Q: What is the target?

A: It is an acyl carrier protein, or possibly one domain of it, from an unclassified Streptomyces. The binder is a 125-residue nanobody.

Q: The target sequence is: MPRLDSSRPASPAPPVPPLSRVREDLAGHVRRALGRTLGVPPGGLTDGRAGLRQLGVGSMAALELQRRLEAELGVPVSLHVVLTAAVVDDLIDHVTARYEQAAA

The starting nanobody is: DVQLVESGGGLVQPGGSLRLSCAASGRPVYLHVMGWFRQAPGKAREFVVAIDHDGRTEDAVSLEGRFTISRDNAKNTVYLQINSLRPEDTAVYYCASGVPNKRAPLADPNEYDYWGQGTLVTVSS

Modelled complex:
Amino acid sequence: MPRLDSSRPASPAPPVPPLSRVREDLAGHVRRALGRTLGVPPGGLTDGRAGLRQLGVGSMAALELQRRLEAELGVPVSLHVVLTAAVVDDLIDHVTARYEQAAA
Amino acid sequence: DVQLVESGGGLVQPGGSLRLSCAASGRPVYLHVMGWFRQAPGKAREFVVAIDHDGRTEDAVSLEGRFTISRDNAKNTVYLQINSLRPEDTAVYYCASGVPNKRAPLADPNEYDYWGQGTLVTVSS
């Protein structure tokens, strides 16, 4: 079949990975970014119920984390959420929602 | 910081094959659009091939299917396989990354926010 720009379909998409796989990948990324911001290995940040303020995320660290995540992932990240998230899982959920909105 | 580094360029004979690599750091390739563009001397940059986060691909029709993209998540790396090389394929090849957007064509360079420095492919005439 001759190829024409308007008539050539993209390759069939593979099955969409489960939502938990996307969140898991983003969680890993967020933990690495948080660790770089705080100077802590990401293995020490696997407790998603730990509080960001208790981990040491003050206003300067929150700005750096927001900037890092936005640059790396290309999606907007609310500074208010970074400043006020009760636990690391809340930040991960926020980032996941913003990624899924961009990808939709 | 996000960085895309292309490698694998060089001098090849017509009819040959070449595989280019794009090592990404700071951005997970499986969560983003990854694309290849090229620019021959004195010409506009043109789209070659891209792969979206969900595995969907799009390639430039004028290249007659000679260019194939693939990904390796463990290495966070994207590849461009170039087959049946022709002298007109001589160009600097660029890797690019963008946020997924199902309403935009993968060929649109404005959808890509990070670009590598490029790797030169020369096909002898």
């Amino acid at each position: 079949m001759p190829r024409l720009d308007s008539s050539r379909p993209a390759s069939p998409a593979p099955p969409v990975p489960p939502l938990s796989r996307v969140r898991e990948d983003l969680a890993g990324h967020v933990r690495r970014a948080l660790g770089r911001t705080l100077g802590v290995p990401p293995g020490g940040l696997t407790d998603g119920r730990a509080g960001l303020r208790q981990l040491g995320v003050g206003s300067m660290a929150a700005l750096e984390l927001q900037r890092r995540l936005e640059a790396e992932l290309g999606v907007p990240v609310s500074l208010h959420v970074v400043l006020t998230a009760a636990v690391v899982d809340d930040l991960i959920d926020h980032v996941t929602a913003r990624y899924e909105q961009a990808a939709a | 910081d996000v960085q895309l580094v292309e490698s694998g360029g060089g001098l090849v004979q017509p009819g040959g094959s070449l595989r280019l690599s794009c090592a990404a750091s700071g951005r997970p390739v499986y969560l983003h659009v990854m694309g290849w563009f090229r620019q021959a001397p004195g010409k506009a940059r043109e789209f070659v091939v891209a792969i979206d986060h969900d595995g969907r691909t799009e390639d430039a029709v004028s290249l007659e299917g000679r260019f194939t993209i693939s990904r390796d998540n463990a290495k966070n790396t994207v590849y461009l396989q170039i087959n049946s090389l022709r002298p007109e394929d001589t160009a600097v090849y660029y890797c690019a990354s963008g946020v997924p957007n199902k309403r935009a064509p993968l060929a649109d360079p404005n959808e890509y926010d990070y670009w590598g420095q490029g790797t030169l492919v020369t096909v002898s005439s």

Where do they meet?

A: Numbering runs sequentially along each chain, without an antibody scheme. The binder's CDR1 and CDR3 loops face a largely helical patch, including target Leu26, His29, Ala71 to Gly74, Tyr99 and Ala103. CDR2 meets the target's N-terminal loop. Nothing here has been made or tested; structures and outcomes alike are computed. Each variant is compared with the parent, the best design so far.

Q: Binder Tyr114 hydrogen-bonds to the backbone of target Ala71. In the model, does changing tyrosine 114 to aspartate tighten or loosen the complex?

A: It loosens the modelled complex, leaving no reliable pose. Aspartate is probably too short to reach Ala71, and cannot donate a bond as the hydroxyl does.

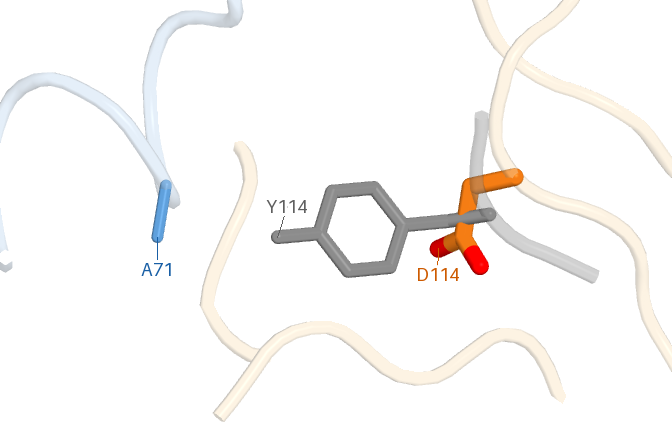
Tyrosine 114 to aspartate near target Ala71, with the old side chain gray, the new one orange and the target blue. Each close-up shows one of several predicted models, with close polar atoms joined by dashes; only those that persist from model to model count as bonds in the text.

Q: Binder Arg27 hydrogen-bonds to the backbone of target Glu72. Does arginine 27 to glycine weaken or strengthen predicted binding?

A: It weakens it, and the placement becomes uncertain. Glycine removes the guanidinium group, which likely suits the exposed carbonyls at this helix end.

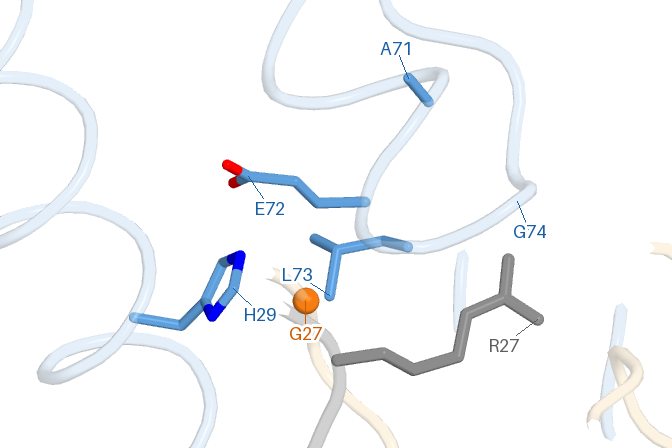
Arginine 27 to glycine, overlaid on the parent's pose near target Ala71 and Glu72.

Q: Binder Thr57 hydrogen-bonds to target Ser11, and binder Val99 rests against target Gly74. True or false: threonine 57 to asparagine with valine 99 to threonine would boost affinity.

A: True, predicted affinity rises, and this becomes the parent. Asn57 gives up Ser11 and only grazes target Ala10, while Thr99 stays against Gly74. Binder Arg27 gains a bond to target Ala71's backbone, and binder His53 to target Ala103's. Those gains may explain the improvement, but neither replacement can take sole credit.

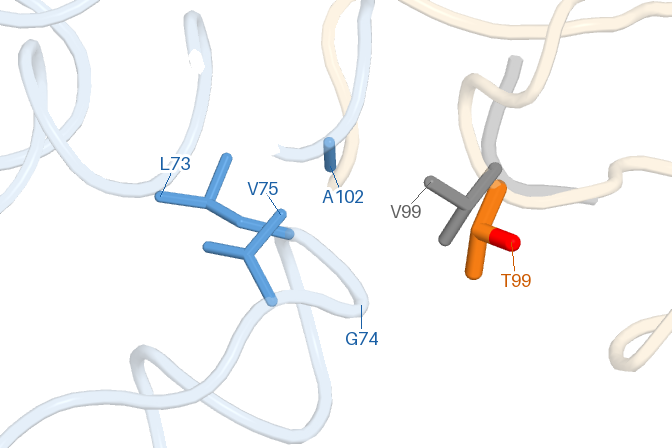
Valine 99 to threonine beside target Leu73 and Gly74.

Q: Binder Arg56 brushes target Ala13, and binder Thr99 lies against target Gly74. Could arginine 56 to asparagine with threonine 99 to histidine improve binding?

A: No, predicted binding falls, and no clear pose emerges. Histidine may crowd Gly74, though the lost arginine could also matter.

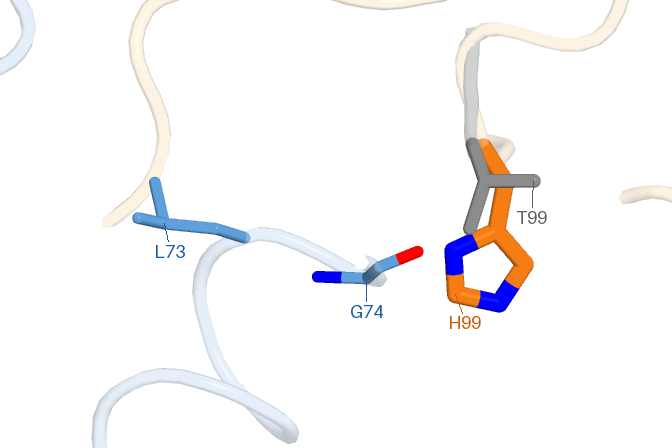
Threonine 99 to histidine beside target Leu73 and Gly74.

Q: Binder His32 presses on target Leu73 and hydrogen-bonds to its backbone. I need a binder at least as good as the parent. Does histidine 32 to methionine qualify?

A: No, it is predicted to fall far short, with no dependable docking. Methionine offers hydrophobic contact but cannot donate the hydrogen bond, which is probably needed.

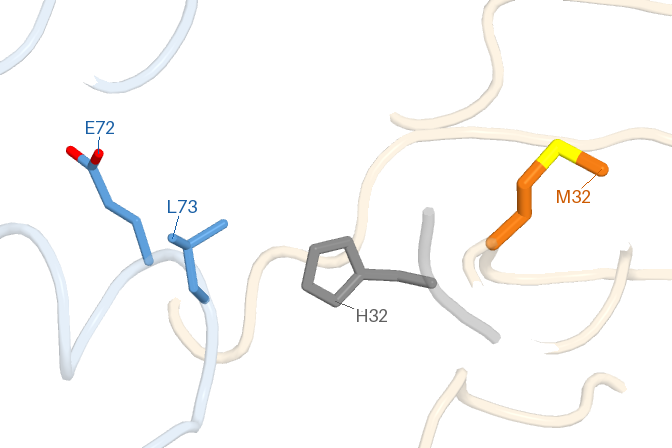
Histidine 32 to methionine near target Glu72 and Leu73.

Q: With that same Leu73 contact at stake, does histidine 32 to phenylalanine tighten or loosen the modelled complex?

A: It loosens it greatly, and the pose is unresolved. A ring alone seems insufficient, which points again to histidine's polar nitrogens.

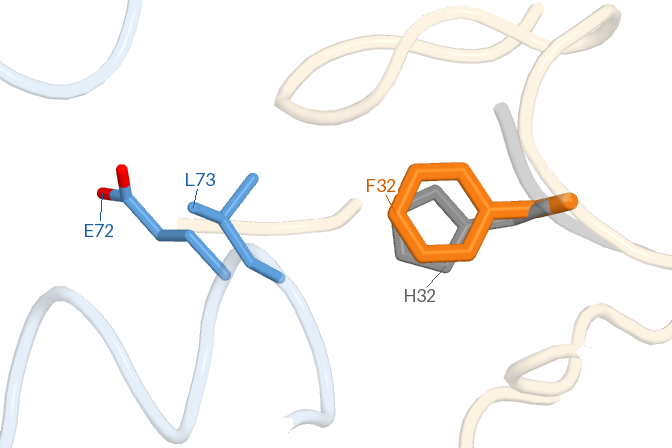
Histidine 32 to phenylalanine near target Glu72 and Leu73.

Q: Binder Gly26 just skims target His29 and Glu72. Does glycine 26 to threonine weaken or strengthen binding?

A: It weakens predicted binding, and no trustworthy arrangement appears. Threonine branches right beside the backbone, which may strain CDR1.

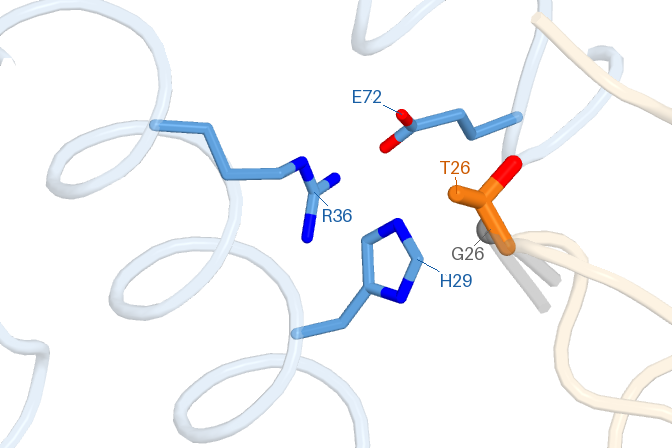
Glycine 26 to threonine near target His29, Arg36 and Glu72.

Q: Binder Arg27 bonds to the backbones of target Ala71 and Glu72, and binder Gly55 grazes target Pro14. True or false: arginine 27 to phenylalanine with glycine 55 to glutamine would raise affinity.

A: False; predicted affinity drops sharply, with no settled pose. Phenylalanine cannot supply arginine's bonds, though the glutamine may share the blame.

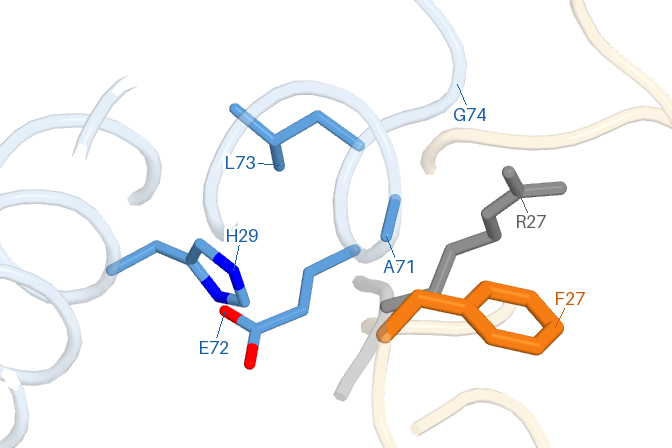
Arginine 27 to phenylalanine near target Ala71 and Glu72.

Q: Could glycine 55 to isoleucine alone, at that light contact with target Pro14, boost binding?

A: No, it is predicted to reduce binding greatly, and the docking is unclear. Glycine in a turn often adopts backbone angles that isoleucine tolerates poorly, so CDR2 may distort.

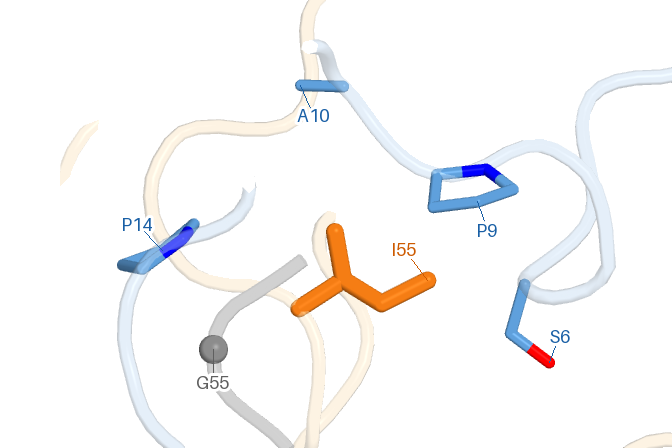
Glycine 55 to isoleucine near target Pro9, Ala10 and Pro14.

Q: Binder Asn57 is in faint contact with target Ala10. Is asparagine 57 to leucine at least as good as the parent?

A: Yes, it roughly matches it in the prediction, but the parent stays. Leucine makes no lasting target contact, suggesting that this side chain contributes little here.

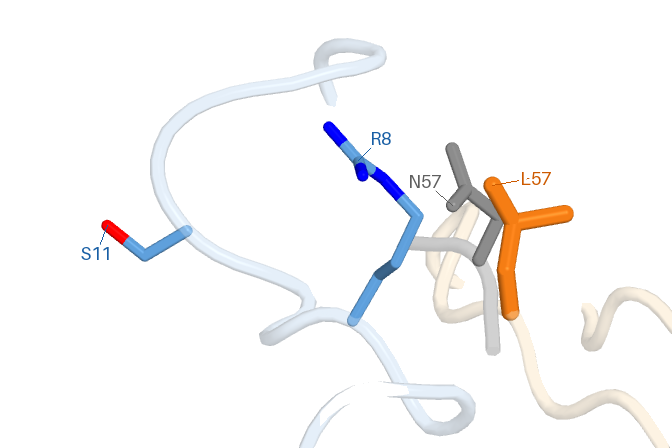
Asparagine 57 to leucine near target Arg8 and Ser11.

Q: Binder Gly55 still skims target Pro14. Does glycine 55 to asparagine tighten or loosen the computed complex?

A: Neither; it is about unchanged, and the parent stays. Asn55 brushes target Ala13, Pro14 and Pro15, while binder Pro28 loses contact with target His29. Asparagine adopts glycine-like backbone angles fairly readily, which could explain why it is tolerated.

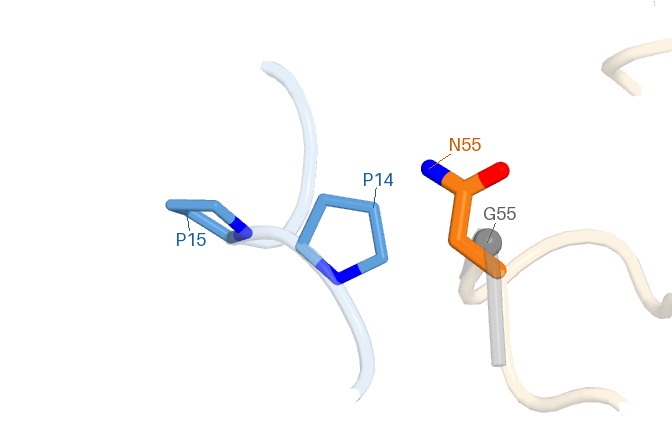
Glycine 55 to asparagine near target Pro14 and Pro15.

Q: Binder Leu31 nestles against target Val22, Leu26 and Tyr99, with a backbone bond to that tyrosine. Binder Asp54 grazes target Pro14 and Val16. Does leucine 31 to phenylalanine with aspartate 54 to glutamate weaken or strengthen binding?

A: It greatly weakens predicted binding, leaving no convincing pose. Phenylalanine may overfill the hydrophobic patch, but the two effects cannot be separated.

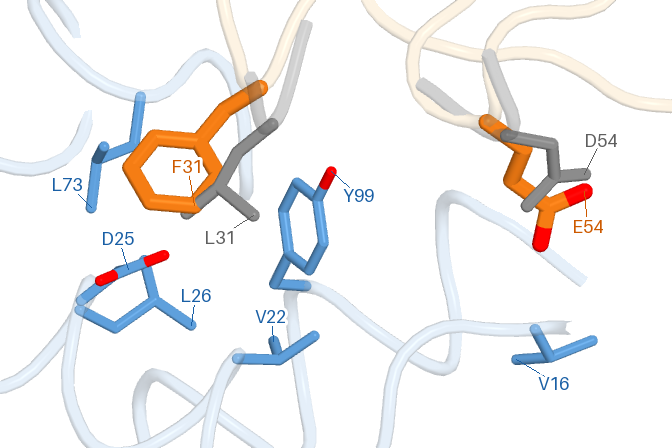
Leucine 31 to phenylalanine and aspartate 54 to glutamate, with target Val16, Val22, Leu26 and Tyr99.

Q: Binder Tyr30 has no consistent target contact, while binder Tyr114 bonds to target Ala71. True or false: tyrosine 30 to lysine with tyrosine 114 to phenylalanine would increase affinity.

A: False; computed affinity falls steeply, and the placement is doubtful. Phenylalanine lacks the hydroxyl that reaches Ala71, a plausible cause, although Lys30 might also unsettle CDR1.

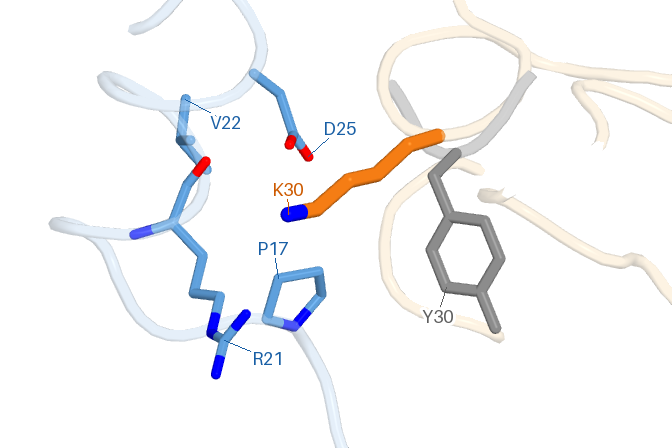
Tyrosine 30 to lysine, overlaid on the parent's pose near target Arg21, Val22 and Asp25.

Q: Binder Leu31 occupies its hydrophobic patch, and binder Thr99 meets target Gly74. Could leucine 31 to phenylalanine with threonine 99 back to valine improve binding?

A: No, predicted binding is far weaker, without a reliable pose. Both variants carrying Phe31 suffer heavily, which casts suspicion on its bulk, though neither isolates it.

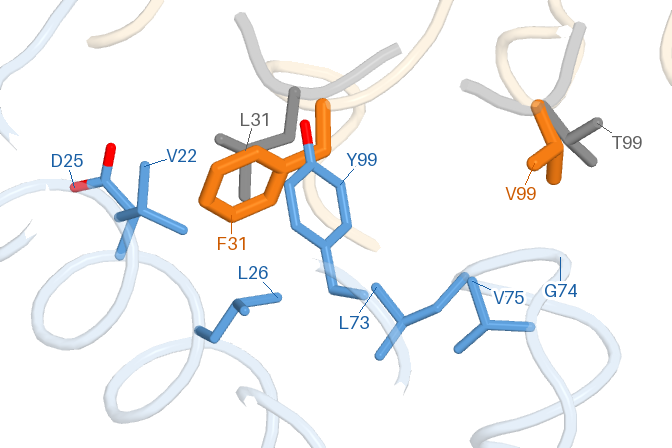
Leucine 31 to phenylalanine and threonine 99 to valine, overlaid on the parent's pose near target Leu26, Gly74 and Tyr99.

Q: Binder Gly26 lies lightly against target His29 and Glu72. Does glycine 26 to leucine at least equal the parent?

A: Yes, it far surpasses it in the prediction and becomes the parent. The pose shifts, and binder Leu26 rests on target Arg36 and Glu72 while its backbone bonds to target His29. Leucine branches farther out than threonine, so it probably reaches those side chains' hydrocarbon stems without straining the loop.

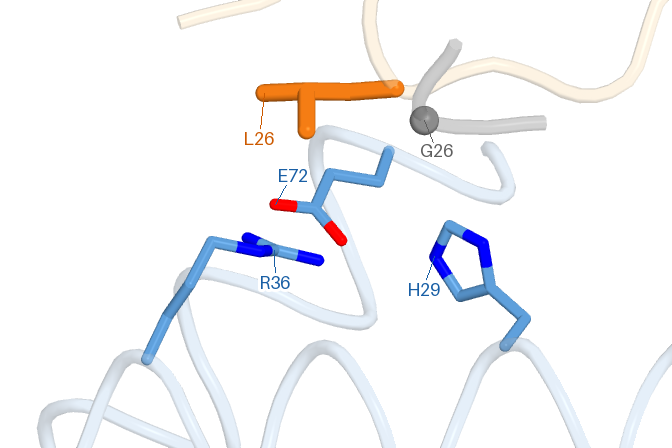
Glycine 26 to leucine near target His29, Arg36 and Glu72.

Q: Binder His53 leans on target Ala103 and bonds to its backbone. Does histidine 53 to tyrosine tighten or loosen the modelled complex?

A: It tightens it, and this variant becomes the parent. Tyr53 only brushes target Val16, Pro17, Tyr99 and Ala103, but the pose shifts. Binder Thr99 now bonds to target Gly74's backbone, binder Pro100 gains a backbone bond with target Ala103, and binder Leu31 reaches target Asp25. Binder Leu26 loses its His29 bond, and binder Lys102 leaves target Ala104. The benefit probably comes from this reseating.

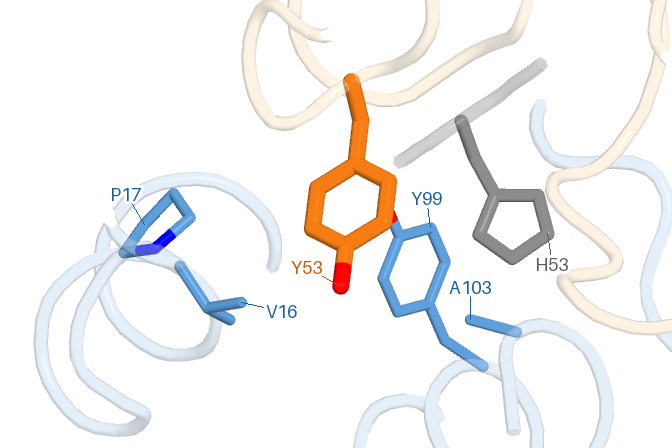
Histidine 53 to tyrosine among target Val16, Pro17, Tyr99 and Ala103.

Q: Binder Arg27 still bonds to the backbones of target Ala71 and Glu72. Does arginine 27 to lysine weaken or strengthen binding?

A: It weakens predicted binding severely, and the pose becomes uncertain. Positive charge alone seems inadequate; arginine's broad guanidinium likely bridges the two carbonyls better.

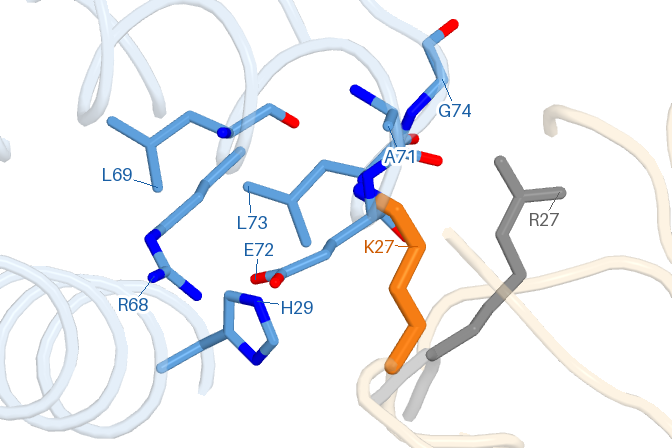
Arginine 27 to lysine, overlaid on the parent's pose near target Ala71 and Glu72.

Q: Binder Asp54 sits against target Pro17, and binder Gly55 grazes target Pro14. True or false: aspartate 54 to methionine with glycine 55 to alanine would boost affinity.

A: False; predicted affinity goes down. Met54 contacts target Val16, Ala55 contacts Pro14, and some earlier contacts return, including binder Leu26's bond to target His29. However, binder Leu31 leaves target Asp25, and binder Thr99 and Lys102 lose their bonds to target Gly74 and Ala103, respectively. Those losses may outweigh the added packing.

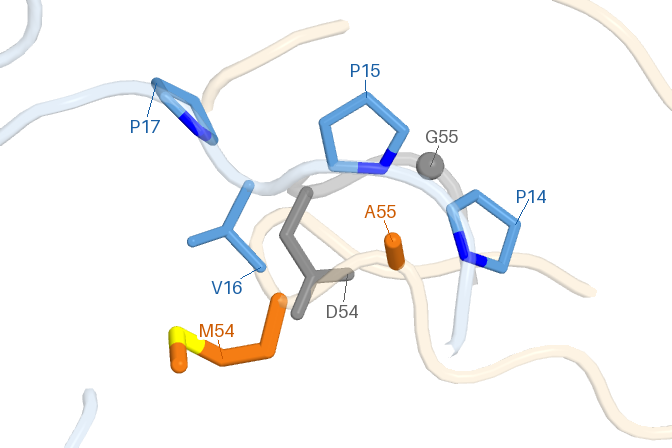
Aspartate 54 to methionine and glycine 55 to alanine along target Pro14 to Pro17.

Q: Which design is best overall?

A: It combines glycine 26 to leucine, histidine 53 to tyrosine, threonine 57 to asparagine and valine 99 to threonine. It is predicted to bind far better than the start, with a confidently modelled interface.

Its sequence is: DVQLVESGGGLVQPGGSLRLSCAASLRPVYLHVMGWFRQAPGKAREFVVAIDYDGRNEDAVSLEGRFTISRDNAKNTVYLQINSLRPEDTAVYYCASGTPNKRAPLADPNEYDYWGQGTLVTVSS

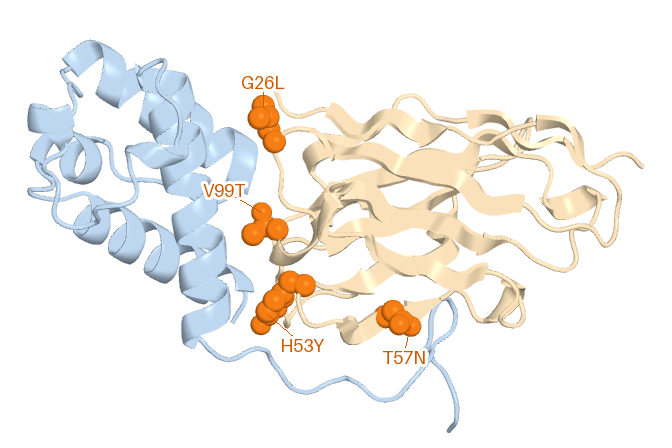
The whole final complex, with the target pale blue, the binder pale orange and the side chains that differ from the start as orange spheres.

Q: What does this target want from a binder?

A: The predictions favor hydrogen-bond donors facing the target backbone from Ala71 to Gly74, supplied by binder Arg27, His32, Tyr114 and Thr99. They favor leucine at binder position 26, against target Arg36 and Glu72, and keeping binder Leu31 against target Leu26 and Tyr99. Tyrosine at binder position 53 appears to help seat CDR3 against target Ala103.

In the binder's CDR2, position 57 accepts asparagine or leucine, while 55 accepts glycine or asparagine. The predictions argue against isoleucine at 55, threonine at 26 and, less certainly, phenylalanine at 31. They also disfavor replacing binder Arg27 or His32, even with side chains of similar charge or shape.